# Side-chain replacements in an antibody Fv designed against 8-oxo-dGTP diphosphatase

An arginine followed by two aspartates marks one loop of the site on the target, an 8-oxo-dGTP diphosphatase from Actinomycetes. Nearby lie a glutamate-rich helix and several valines. All structures and outcomes described here are computed, so a variant's standing reflects its predicted interface and not a measured affinity.

Target sequence: MTQIVVGGAVTRGGRVLAARRLAPVPGWEFPGGKVEPGETDAQALVRELEEELGVVARVTGALPGEWPLPKPGFVLRVLLAELVPGSPEPGARDDHDALRWLTPDQLPAVDWLPQDREAAAVLADHLDPARG

Starting Fv: VH: QVQLQQSGPELEKPGASVKISCKASGYTFTGQNMNWVKQSHGKSLEWIGLIITYIDHASYNQKFRGKATLTVDKSSSTAYMDLLSLTSEDSAVYFCARRSATDPAFLYWGSGTPVTVSS VL: DIELTQSPAIMSASPGEKVTMTCSASSSYSFLHWYQQKSGTSPKRWIYDTSKLESGVPGRFSGSGSGNSYSLTISSVEAEDDATYYCQQKLDSVRTFGSGTKVEIK

Predicted structure:
């Protein structure tokens, strides 16, 4: 039995939003959460981004692949998303204490959680014009 | 300038359904989610859920799953709540509410829609 | 579920007295918000993010707290403060309200 967790690579102006979690293990992540029964990955991400950051987002795509999470039977998928016109600004309130808007070149510069680091590398390759 | 205009009082019989509305103005409707709150007997406040207006997707307090259904009509900037299979426990004032642009606390509230279920 | 315990449920005060009410969360840590509601009206955001006063709220109001325990204080009550005050927190997508503290001004 596999539980899908979705993370959001929220883009704006050529930058990607990263959020720092303090618990249970400190580190930077793509914000998101579990897909609930009856939800698509996109619906779950939009719901979780509202819950965690207070924003209204739309999904624009998905990164290829999925990554094991430390909890057995859990995997991460990462979707691309954008804030819709009129959305509130992202706020770090519940699980997160910091937010950063990173250029693709800056993605390696943060201390990602292990699975998010792998996804961030895939994202950086997708955003690099020299690689297509 | 933000206004949330709710539909008027409802009087219904047990077992009926009711649909109440919240017409929003003064902001980009699809850029903000709409919350619904129940207030019984002028005391208890209970969050029912929210509707993500851009994608018409609701997230519910589990207590209200199967009781309430949240929808939107984007073209009229109106949020709706349907209450199903009414009982006397559903008699309450129902508010729509919206957070501010910067903080999650509910800054904007509709005037409330009283629903009375009489036997 | 998150449970918010407000205390006291009802209090009376004379104009000029200091009033303090509390809100305790049973299992979570988050910013806490306060709403004022007068009979027959909609709730009004009063104090948000634990200690920030909404525009137009008199300076005699203050909010404080952290972790599981939060307070709303009125340093010198006035007749217009006669209302019910509700705390509210969000955790795990659930917005939970306290049961309210009714302040009656004599």
């Amino acid at each position: 039995m596999t539980q899908i967790v979705v993370g959001g690579a929220v883009t704006r102006g050529g930058r990607v939003l990263a959020a720092r979690r303090l618990a249970p293990v400190p580190g930077w992540e793509f914000p998101g959460g579990k897909v609930e029964p009856g939800e698509t990955d996109a619906q779950a991400l939009v719901r979780e981004l509202e819950e965690e950051l207070g924003v209204v987002a739309r999904v624009t795509g998905a990164l290829p692949g999925e990554w094991p999470l430390p909890k057995p039977g859990f995997v991460l998928r990462v979707l691309l998303a954008e804030l819709v016109p009129g959305s509130p600004e992202p706020g770090a309130r519940d699980d997160h204490d910091a937010l950063r808007w990173l250029t693709p070149d800056q993605l390696p510069a943060v201390d990602w959680l292990p699975q998010d680091r792998e996804a961030a590398a895939v994202l950086a390759d997708h955003l690099d014009p020299a690689r297509g | 300038q933000v206004q949330l205009q709710q539909s008027g009082p409802e009087l219904e019989k047990p077992g009926a359904s009711v649909k109440i509305s919240c017409k929003a103005s003064g902001y980009t409707f699809t850029g903000q989610n709409m919350n619904w709150v129940k207030q019984s007997h002028g005391k208890s406040l209970e969050w029912i859920g929210l509707i993500i207006t851009y994608i018409d997707h609701a997230s519910y307090n589990q207590k209200f799953r199967g009781k309430a259904t949240l929808t939107v009509d984007k073209s009229s900037s109106t949020a709706y709540m349907d209450l199903l299979s009414l009982t006397s426990e559903d008699s309450a004032v129902y508010f729509c509410a919206r957070r501010s642009a910067t903080d999650p606390a509910f800054l904007y509230w509709g005037s409330g829609t009283p629903v009375t279920v009489s036997s | 579920d998150i449970e918010l315990t407000q205390s006291p449920a009802i209090m009376s005060a004379s104009p000029g007295e200091k009033v303090t009410m509390t809100c305790s969360a049973s299992s979570s840590y988050s910013f806490l918000h306060w709403y004022q509601q007068k009979s027959g009206t909609s709730p009004k955001r009063w104090i948000y993010d634990t200690s920030k006063l909404e525009s137009g709220v008199p300076g005699r109001f203050s909010g404080s707290g952290s972790g599981n325990s939060y307070s709303l204080t009125i340093s010198s009550v006035e007749a217009e403060d006669d209302a019910t005050y509700y705390c509210q927190q969000k955790l795990d997508s659930v917005r939970t309200f306290g049961s309210g503290t009714k302040v009656e001004i004599k």

Numbering runs sequentially along each chain, without an antibody numbering scheme. In the starting model, heavy-chain CDR-H2 lies against the target helix at Gln43, Val46 and Arg47. Heavy-chain Asp103 and light-chain Asp49 form salt bridges with target Arg93, while light-chain Lys90 and Arg95 pair with target Asp94 and Glu50, respectively. Each variant is built on the current lead, initially this design, and compared with it.

## Variant 1

Heavy-chain Ile52→Leu, in CDR-H2, scores far above the starting design and becomes the current lead. Leucine keeps the packing against target Val46 and Arg47 and extends it to Glu50, which heavy-chain Leu50 now also meets. Light-chain Lys90 stops packing against target Glu51. Since the two side chains are equal in size, shape is the likely cause: branching farther from the backbone appears to fit this helix better.

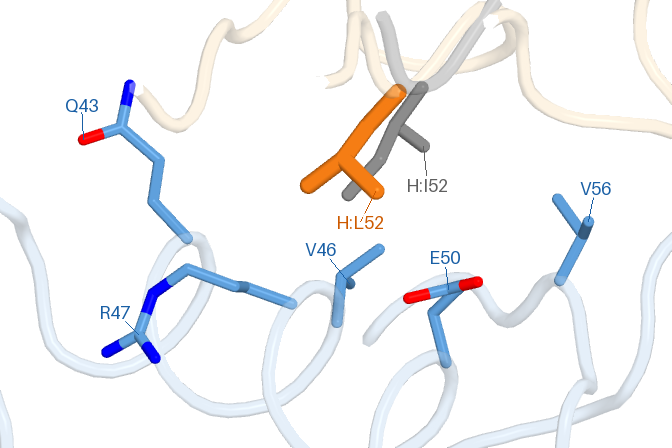
Heavy-chain Ile52→Leu, with the old side chain gray, the new one orange, and target Gln43, Val46, Arg47, Glu50 and Val56 blue. The close-ups each come from a single predicted structure, whose polar contacts are dashed; the text follows the consensus of the predictions, so the two can differ.

## Variant 2

Heavy-chain Thr30→Trp (CDR-H1) with light-chain Ser30→His (CDR-L1) scores far below the current lead. The threonine only grazes target Val56 and Val84, and the serine target Asp94; the variant has no reliable placement. Bulky rings may crowd the rim of the interface, though neither is tested alone.

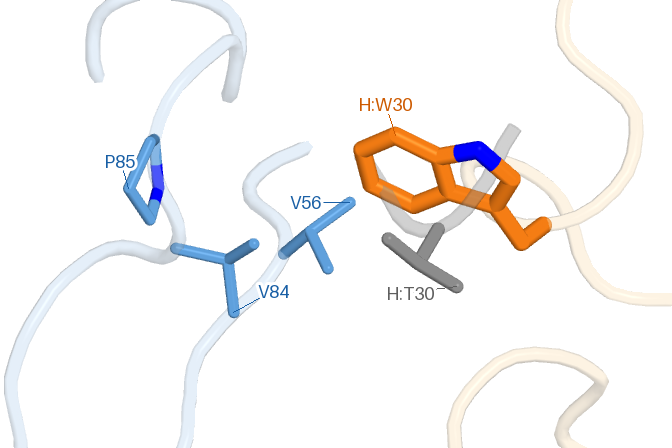
Heavy-chain Thr30→Trp beside target Val56, Val84 and Pro85.

## Variant 3

Light-chain Lys90→Arg, in CDR-L3, scores about level with the current lead and is not kept. Arginine preserves the hydrogen bond to the backbone of target Glu51 and adds salt bridges with Asp94 and Asp95. These bring no clear benefit, perhaps because exposed ion pairs barely repay the cost of shedding water.

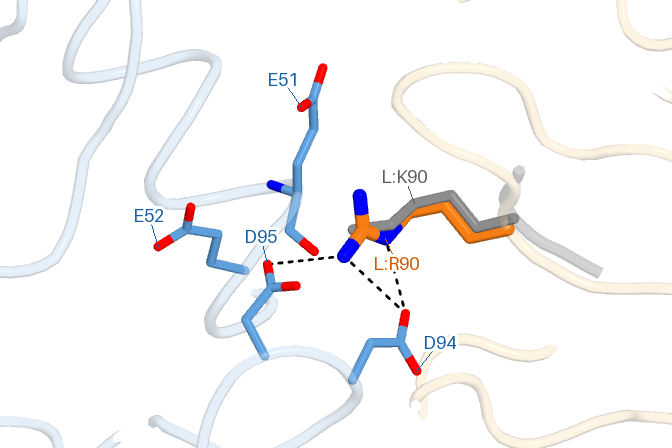
Light-chain Lys90→Arg with target Glu51, Glu52, Asp94 and Asp95.

## Variant 4

Combining heavy-chain Tyr54→Asp with light-chain Tyr29→Phe and Arg95→Met gives a variant that scores far below the current lead. In the lead, heavy-chain Tyr54 of CDR-H2 rests on target Arg58 and Val84, light-chain Tyr29 brushes target Asp94, and light-chain Arg95 pairs with target Glu50. The new complex cannot be modelled with confidence. Loss of the aromatic packing, the salt bridge or both could be responsible.

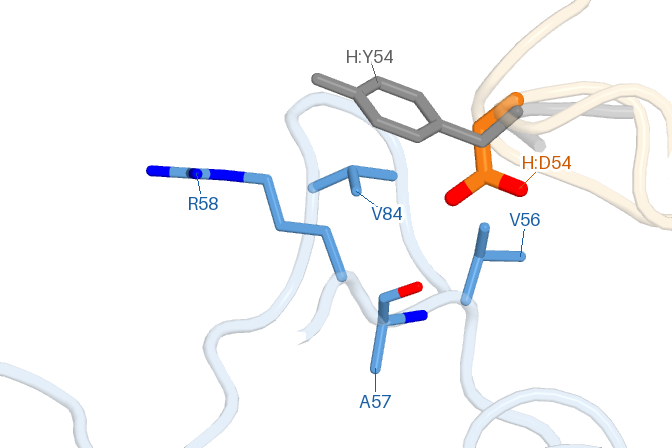
Heavy-chain Tyr54→Asp, superimposed on the earlier pose, near target Val56, Arg58 and Val84.

## Variant 5

With heavy-chain Gly31→Ala, Leu50→Met and Leu52→Asn, the design scores far below the current lead. The Fv adopts a different pose. Heavy-chain residue 52 leaves target Val46, Arg47 and Glu50 to hydrogen-bond with Arg93 and the Glu51 backbone. Heavy-chain residue 50 moves from target Glu50 to Asp94, and the new alanine only skims target Arg93. Removing a nonpolar anchor from the helix plausibly drives the shift, although the replacements are not separated.

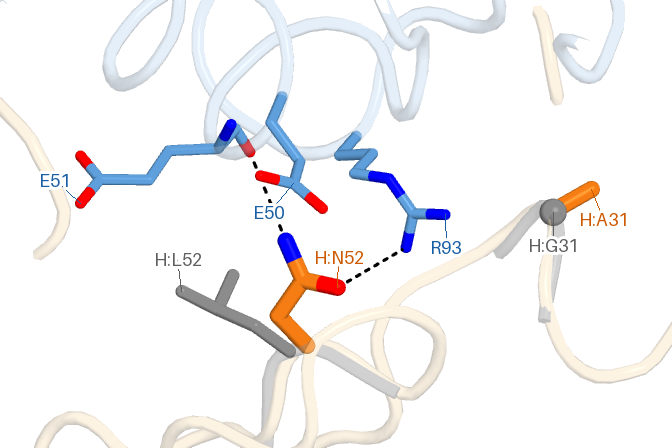
Heavy-chain Leu52→Asn and Gly31→Ala with target Glu50, Glu51 and Arg93, the old binder superimposed on the new pose.

## Variant 6

The heavy-chain pair Thr28→Ser and Tyr54→Thr scores far below the current lead. No dependable pose emerges. Heavy-chain Thr28 has only marginal contact with target Pro85 and Gly86, so suspicion falls mainly on the lost tyrosine, whose reach across target Arg58 and Val84 a threonine is unlikely to match.

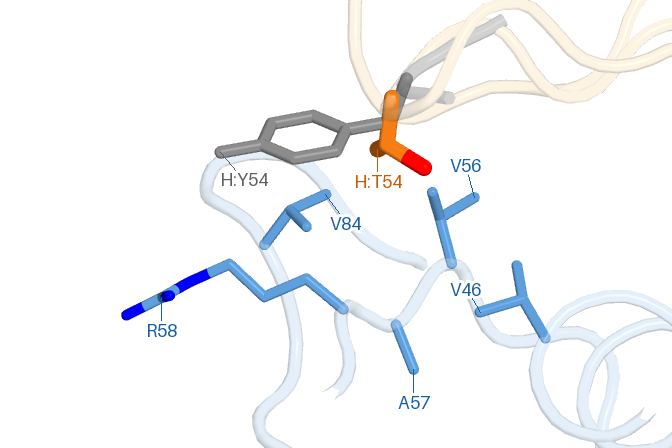
Heavy-chain Tyr54→Thr, overlaid on the earlier pose, with target Val46, Val56, Arg58 and Val84.

## Variant 7

Heavy-chain Tyr54→Trp and His57→Tyr, together with light-chain Tyr29→Ser, score far below the current lead. In the lead, heavy-chain His57 hydrogen-bonds to target Glu39 and lies against Gln43, whereas the light-chain tyrosine is peripheral. The variant's placement is uncertain. Both CDR-H2 positions stay aromatic but grow, so ring size or hydrogen-bond geometry may matter here.

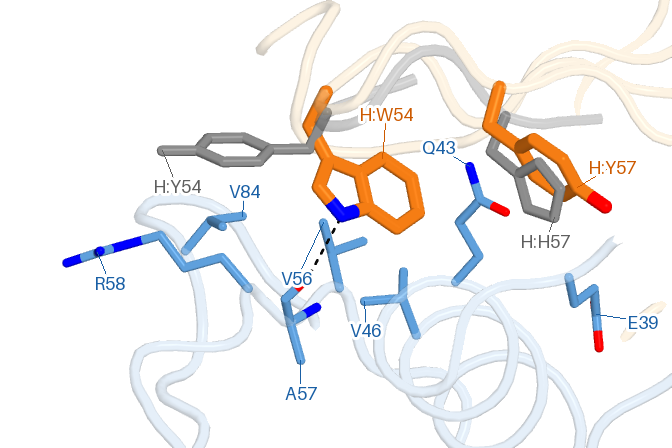
Heavy-chain Tyr54→Trp and His57→Tyr near target Glu39, Gln43, Arg58 and Val84.

## Variant 8

The variant carrying heavy-chain Asn33→Lys (CDR-H1) and Thr102→Asp (CDR-H3) scores far below the current lead. Beforehand, the asparagine lightly touches target Glu50, Val55 and Val56, and the threonine's backbone hydrogen-bonds to target Arg93. Afterwards, the model settles on no clear pose. The new charges look complementary to target Glu50 and Arg93, so the contacts do not explain the result.

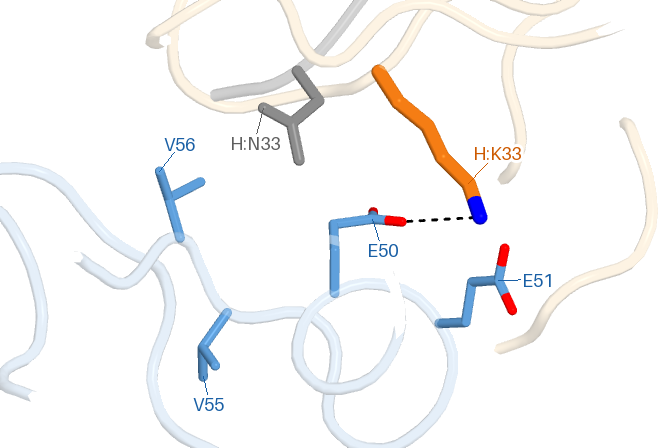
Heavy-chain Asn33→Lys beside target Glu50, Glu51, Val55 and Val56.

## Variant 9

Heavy-chain Thr30→Asn and Leu52→Ile with light-chain Ser30→Ala score far below the current lead. Restoring isoleucine undoes variant 1 and probably forfeits packing on target Glu50. However, this variant lacks the defined pose that the starting design has, so the two peripheral replacements may also contribute.

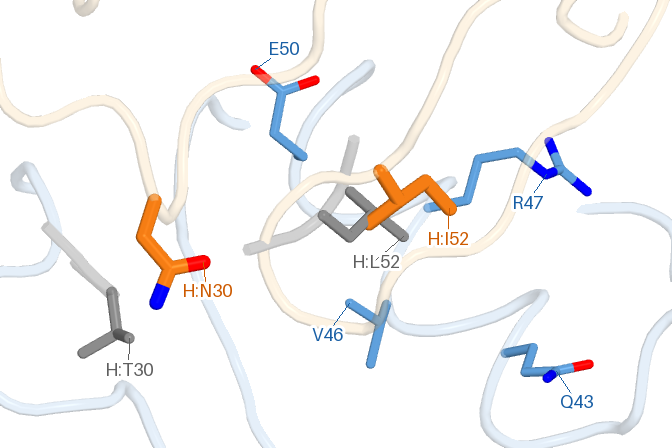
Heavy-chain Leu52→Ile and Thr30→Asn with target Gln43, Val46, Arg47 and Glu50.

## Variant 10

When heavy-chain Gln32→Tyr and Tyr54→Ala accompany light-chain Tyr29→Val, the design scores far below the current lead. The glutamine, in CDR-H1, hydrogen-bonds to the backbone of target Gly86 and rests on Pro88. Its amide is removed along with the ring covering target Arg58 and Val84, and no trustworthy pose remains. Either loss seems a likelier cause than the change at the lightly engaged light-chain position.

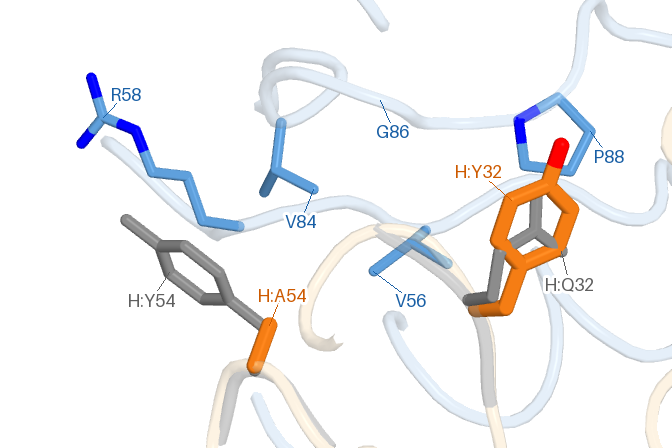
Heavy-chain Gln32→Tyr and Tyr54→Ala, placed on the earlier pose, with target Arg58, Val84, Gly86 and Pro88.

## Variant 11

Heavy-chain Asp103→Gln plus light-chain Ser30→Pro and Asp49→Arg scores far below the current lead. Both aspartates form salt bridges with target Arg93 in the lead; the variant cannot be placed reliably. An arginine in CDR-L2 might repel that target residue, and proline might distort CDR-L1 beside target Asp94.

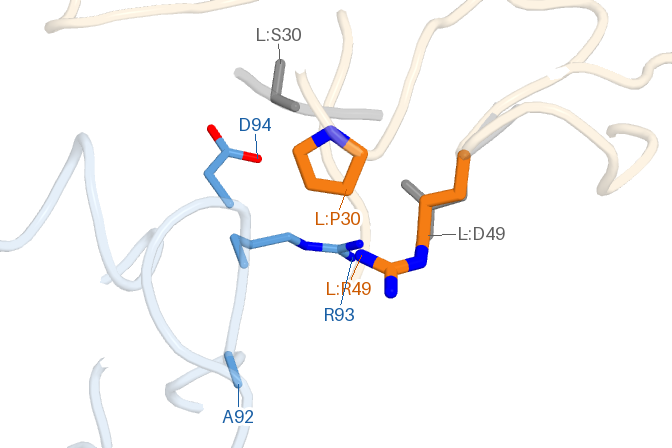
Light-chain Asp49→Arg and Ser30→Pro, overlaid on the earlier pose, near target Ala92, Arg93 and Asp94.

## Variant 12

Heavy-chain Leu52→Asp scores far below the current lead. Packing against target Val46, Arg47 and Glu50 gives way to an undefined pose, and here a single replacement is responsible. A carboxylate probably suits neither the valine nor the glutamate, and the neighbouring target arginine does not appear to compensate.

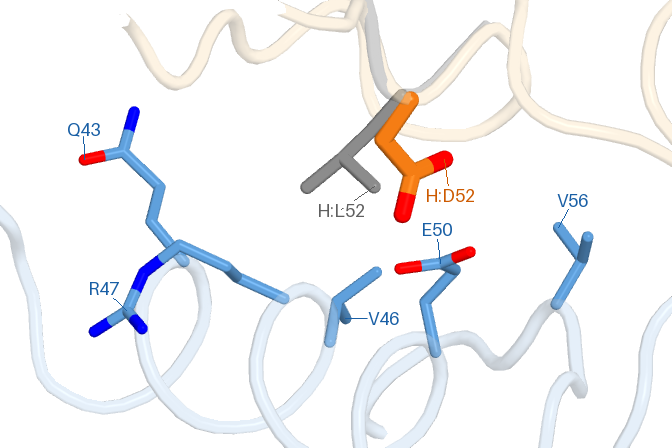
Heavy-chain Leu52→Asp, superimposed on the earlier pose, with target Val46, Arg47 and Glu50.

## Variant 13

Heavy-chain Pro104→Asn with light-chain Phe31→Lys and Lys90→Arg scores above the current lead, and all three are carried forward. In CDR-H3, where proline simply rests on target Arg93, asparagine hydrogen-bonds to Arg93 and Asp94. Light-chain residue 31, previously in glancing contact, now hydrogen-bonds through its backbone to target Asp94. Light-chain residue 90 trades its hydrogen bond to the target Glu51 backbone for salt bridges with Glu51, Asp94 and Asp95.

Elsewhere, heavy-chain Arg99 gains a salt bridge with target Glu50, while heavy-chain Asp103 loses its own with target Arg93 and heavy-chain Gln32 releases target Gly86. Because Lys90→Arg alone is neutral in variant 3, the gain probably requires at least one of the other replacements, perhaps through better polar pairing with the charged loop.

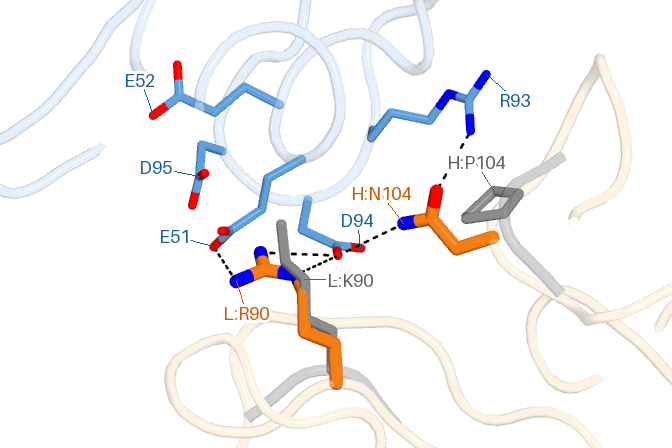
Light-chain Lys90→Arg and heavy-chain Pro104→Asn with target Glu51, Arg93, Asp94 and Asp95.

## Variant 14

Heavy-chain Gly31→Leu and Asn33→Ser, both in CDR-H1, score above the current lead and are retained. Both original residues make only faint contact. Leucine now packs against target Val56 and Gly86, and serine hydrogen-bonds to target Glu50. Heavy-chain Tyr54 shifts from target Arg58 to Val56, light-chain Tyr29 meets target Ala23, and light-chain Ser93 bonds to target Glu36, while heavy-chain Thr28 and Gln32 lose their packing. Added nonpolar cover and a well-placed hydroxyl may both help; their shares are unresolved.

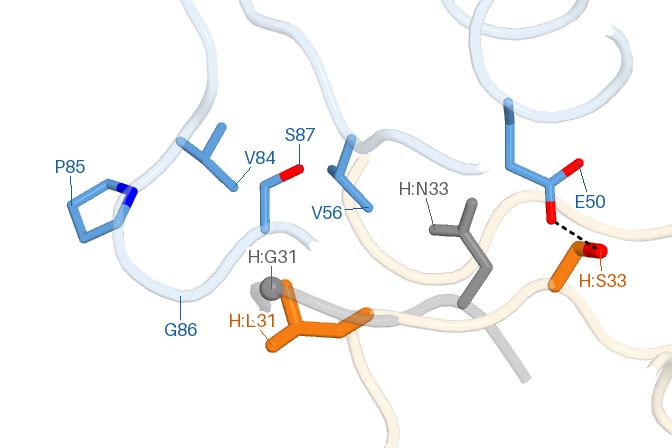
Heavy-chain Gly31→Leu and Asn33→Ser with target Glu50, Val56, Val84 and Gly86.

## Variant 15

Pairing heavy-chain Ser100→Phe (CDR-H3) with light-chain Arg95→Ser (CDR-L3) yields a design that scores below the current lead. Heavy-chain residue 100 goes from scarcely touching target Arg93 to bonding with it through the backbone, but heavy-chain Asn104 stops packing there. Light-chain residue 95 loses its salt bridge, by now with target Glu51, and keeps no stable contact. That missing charge is a plausible but unisolated cause.

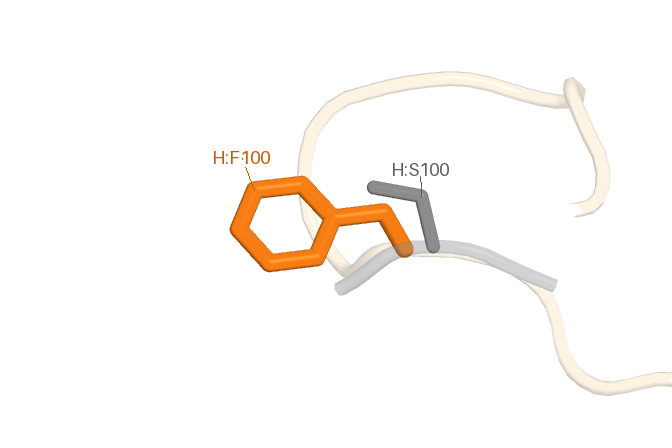
Heavy-chain Ser100→Phe, with no target residue near enough to be drawn.

## Variant 16

Heavy-chain Ser33→Tyr scores below the current lead. The ring lies against target Glu50, but the hydrogen bond to it disappears, and light-chain Ser93 switches from target Glu36 to Glu51. Tyrosine presumably carries its hydroxyl too far out to meet the carboxylate as serine does.

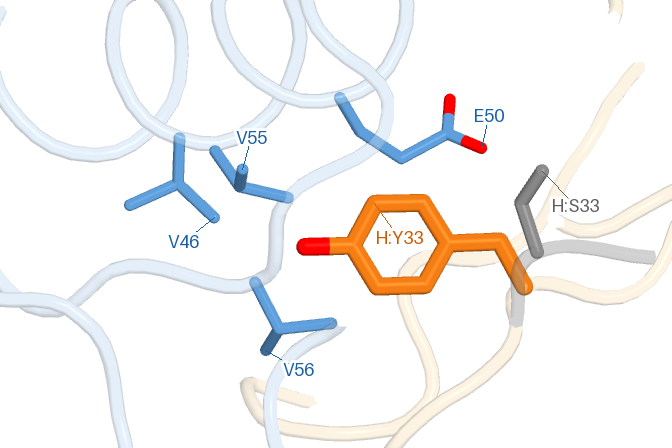
Heavy-chain Ser33→Tyr beside target Val46, Glu50, Val55 and Val56.

## Variant 17

Light-chain Arg90→Lys scores roughly on a par with the current lead, which stays unchanged. Lysine keeps the salt bridges with target Glu51 and Asp95 but not Asp94, and light-chain Ser93 loses its bond to target Glu36. As in variant 3, either basic side chain seems adequate.

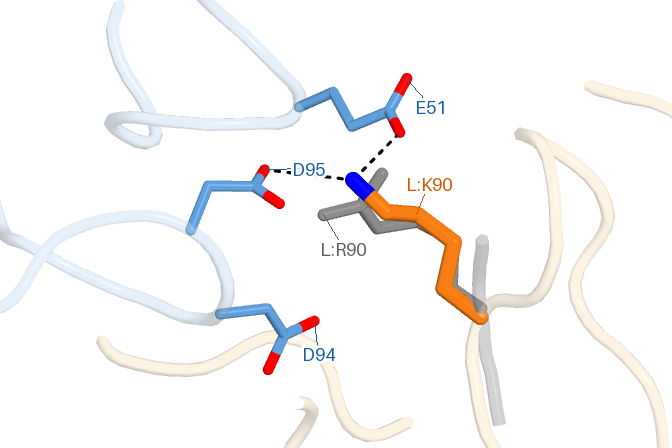
Light-chain Arg90→Lys with target Glu51, Asp94 and Asp95.

## Final design

Variant 14 is the best overall, scoring far above the starting design with a confidently predicted interface. It carries heavy-chain Gly31→Leu, Asn33→Ser, Ile52→Leu and Pro104→Asn, and light-chain Phe31→Lys and Lys90→Arg.

Final Fv: VH: QVQLQQSGPELEKPGASVKISCKASGYTFTLQSMNWVKQSHGKSLEWIGLILTYIDHASYNQKFRGKATLTVDKSSSTAYMDLLSLTSEDSAVYFCARRSATDNAFLYWGSGTPVTVSS VL: DIELTQSPAIMSASPGEKVTMTCSASSSYSKLHWYQQKSGTSPKRWIYDTSKLESGVPGRFSGSGSGNSYSLTISSVEAEDDATYYCQQRLDSVRTFGSGTKVEIK

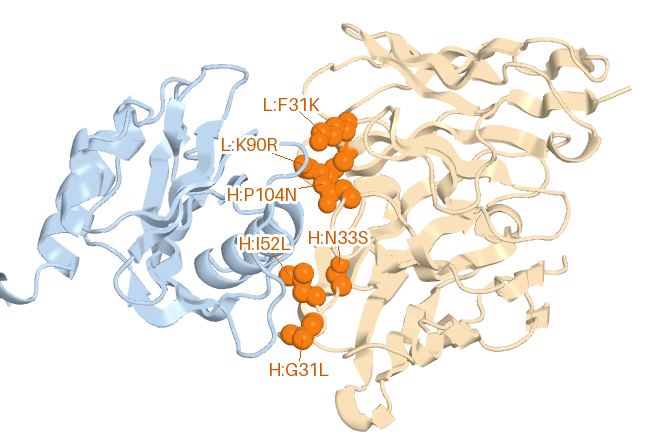
The final complex, with the target pale blue, the binder pale orange and side chains that differ from the start as orange spheres.

## What the predictions favor

On the target helix and neighbouring valines, the predictions favor closely fitted nonpolar side chains. The clearest case is heavy-chain Leu52 against target Val46, Arg47 and Glu50, where both isoleucine and aspartate score far lower. Heavy-chain Leu31 and Tyr54 extend this cover to target Val56 and Val84. Every variant replacing that tyrosine scores far lower, though each carries other changes.

Around the charged residues, the predictions favor short hydrogen-bonding groups: heavy-chain Ser33 for target Glu50 and, on evidence from a combined variant, heavy-chain Asn104 for target Arg93 and Asp94. Heavy-chain His57 bonds to target Glu39, while heavy-chain Arg99 and light-chain Arg90 and Arg95 meet the target's acidic Glu50, Glu51, Asp94 and Asp95. Lysine serves about as well at light-chain position 90, so extra salt bridges do not by themselves improve predicted binding.

The models argue against aspartate at heavy-chain position 52 and tyrosine at heavy-chain position 33. Less directly, they discourage bulky rings at position 30 of both chains, removal of light-chain Arg95, and charge reversal at light-chain Asp49 beside the target's Arg93 loop.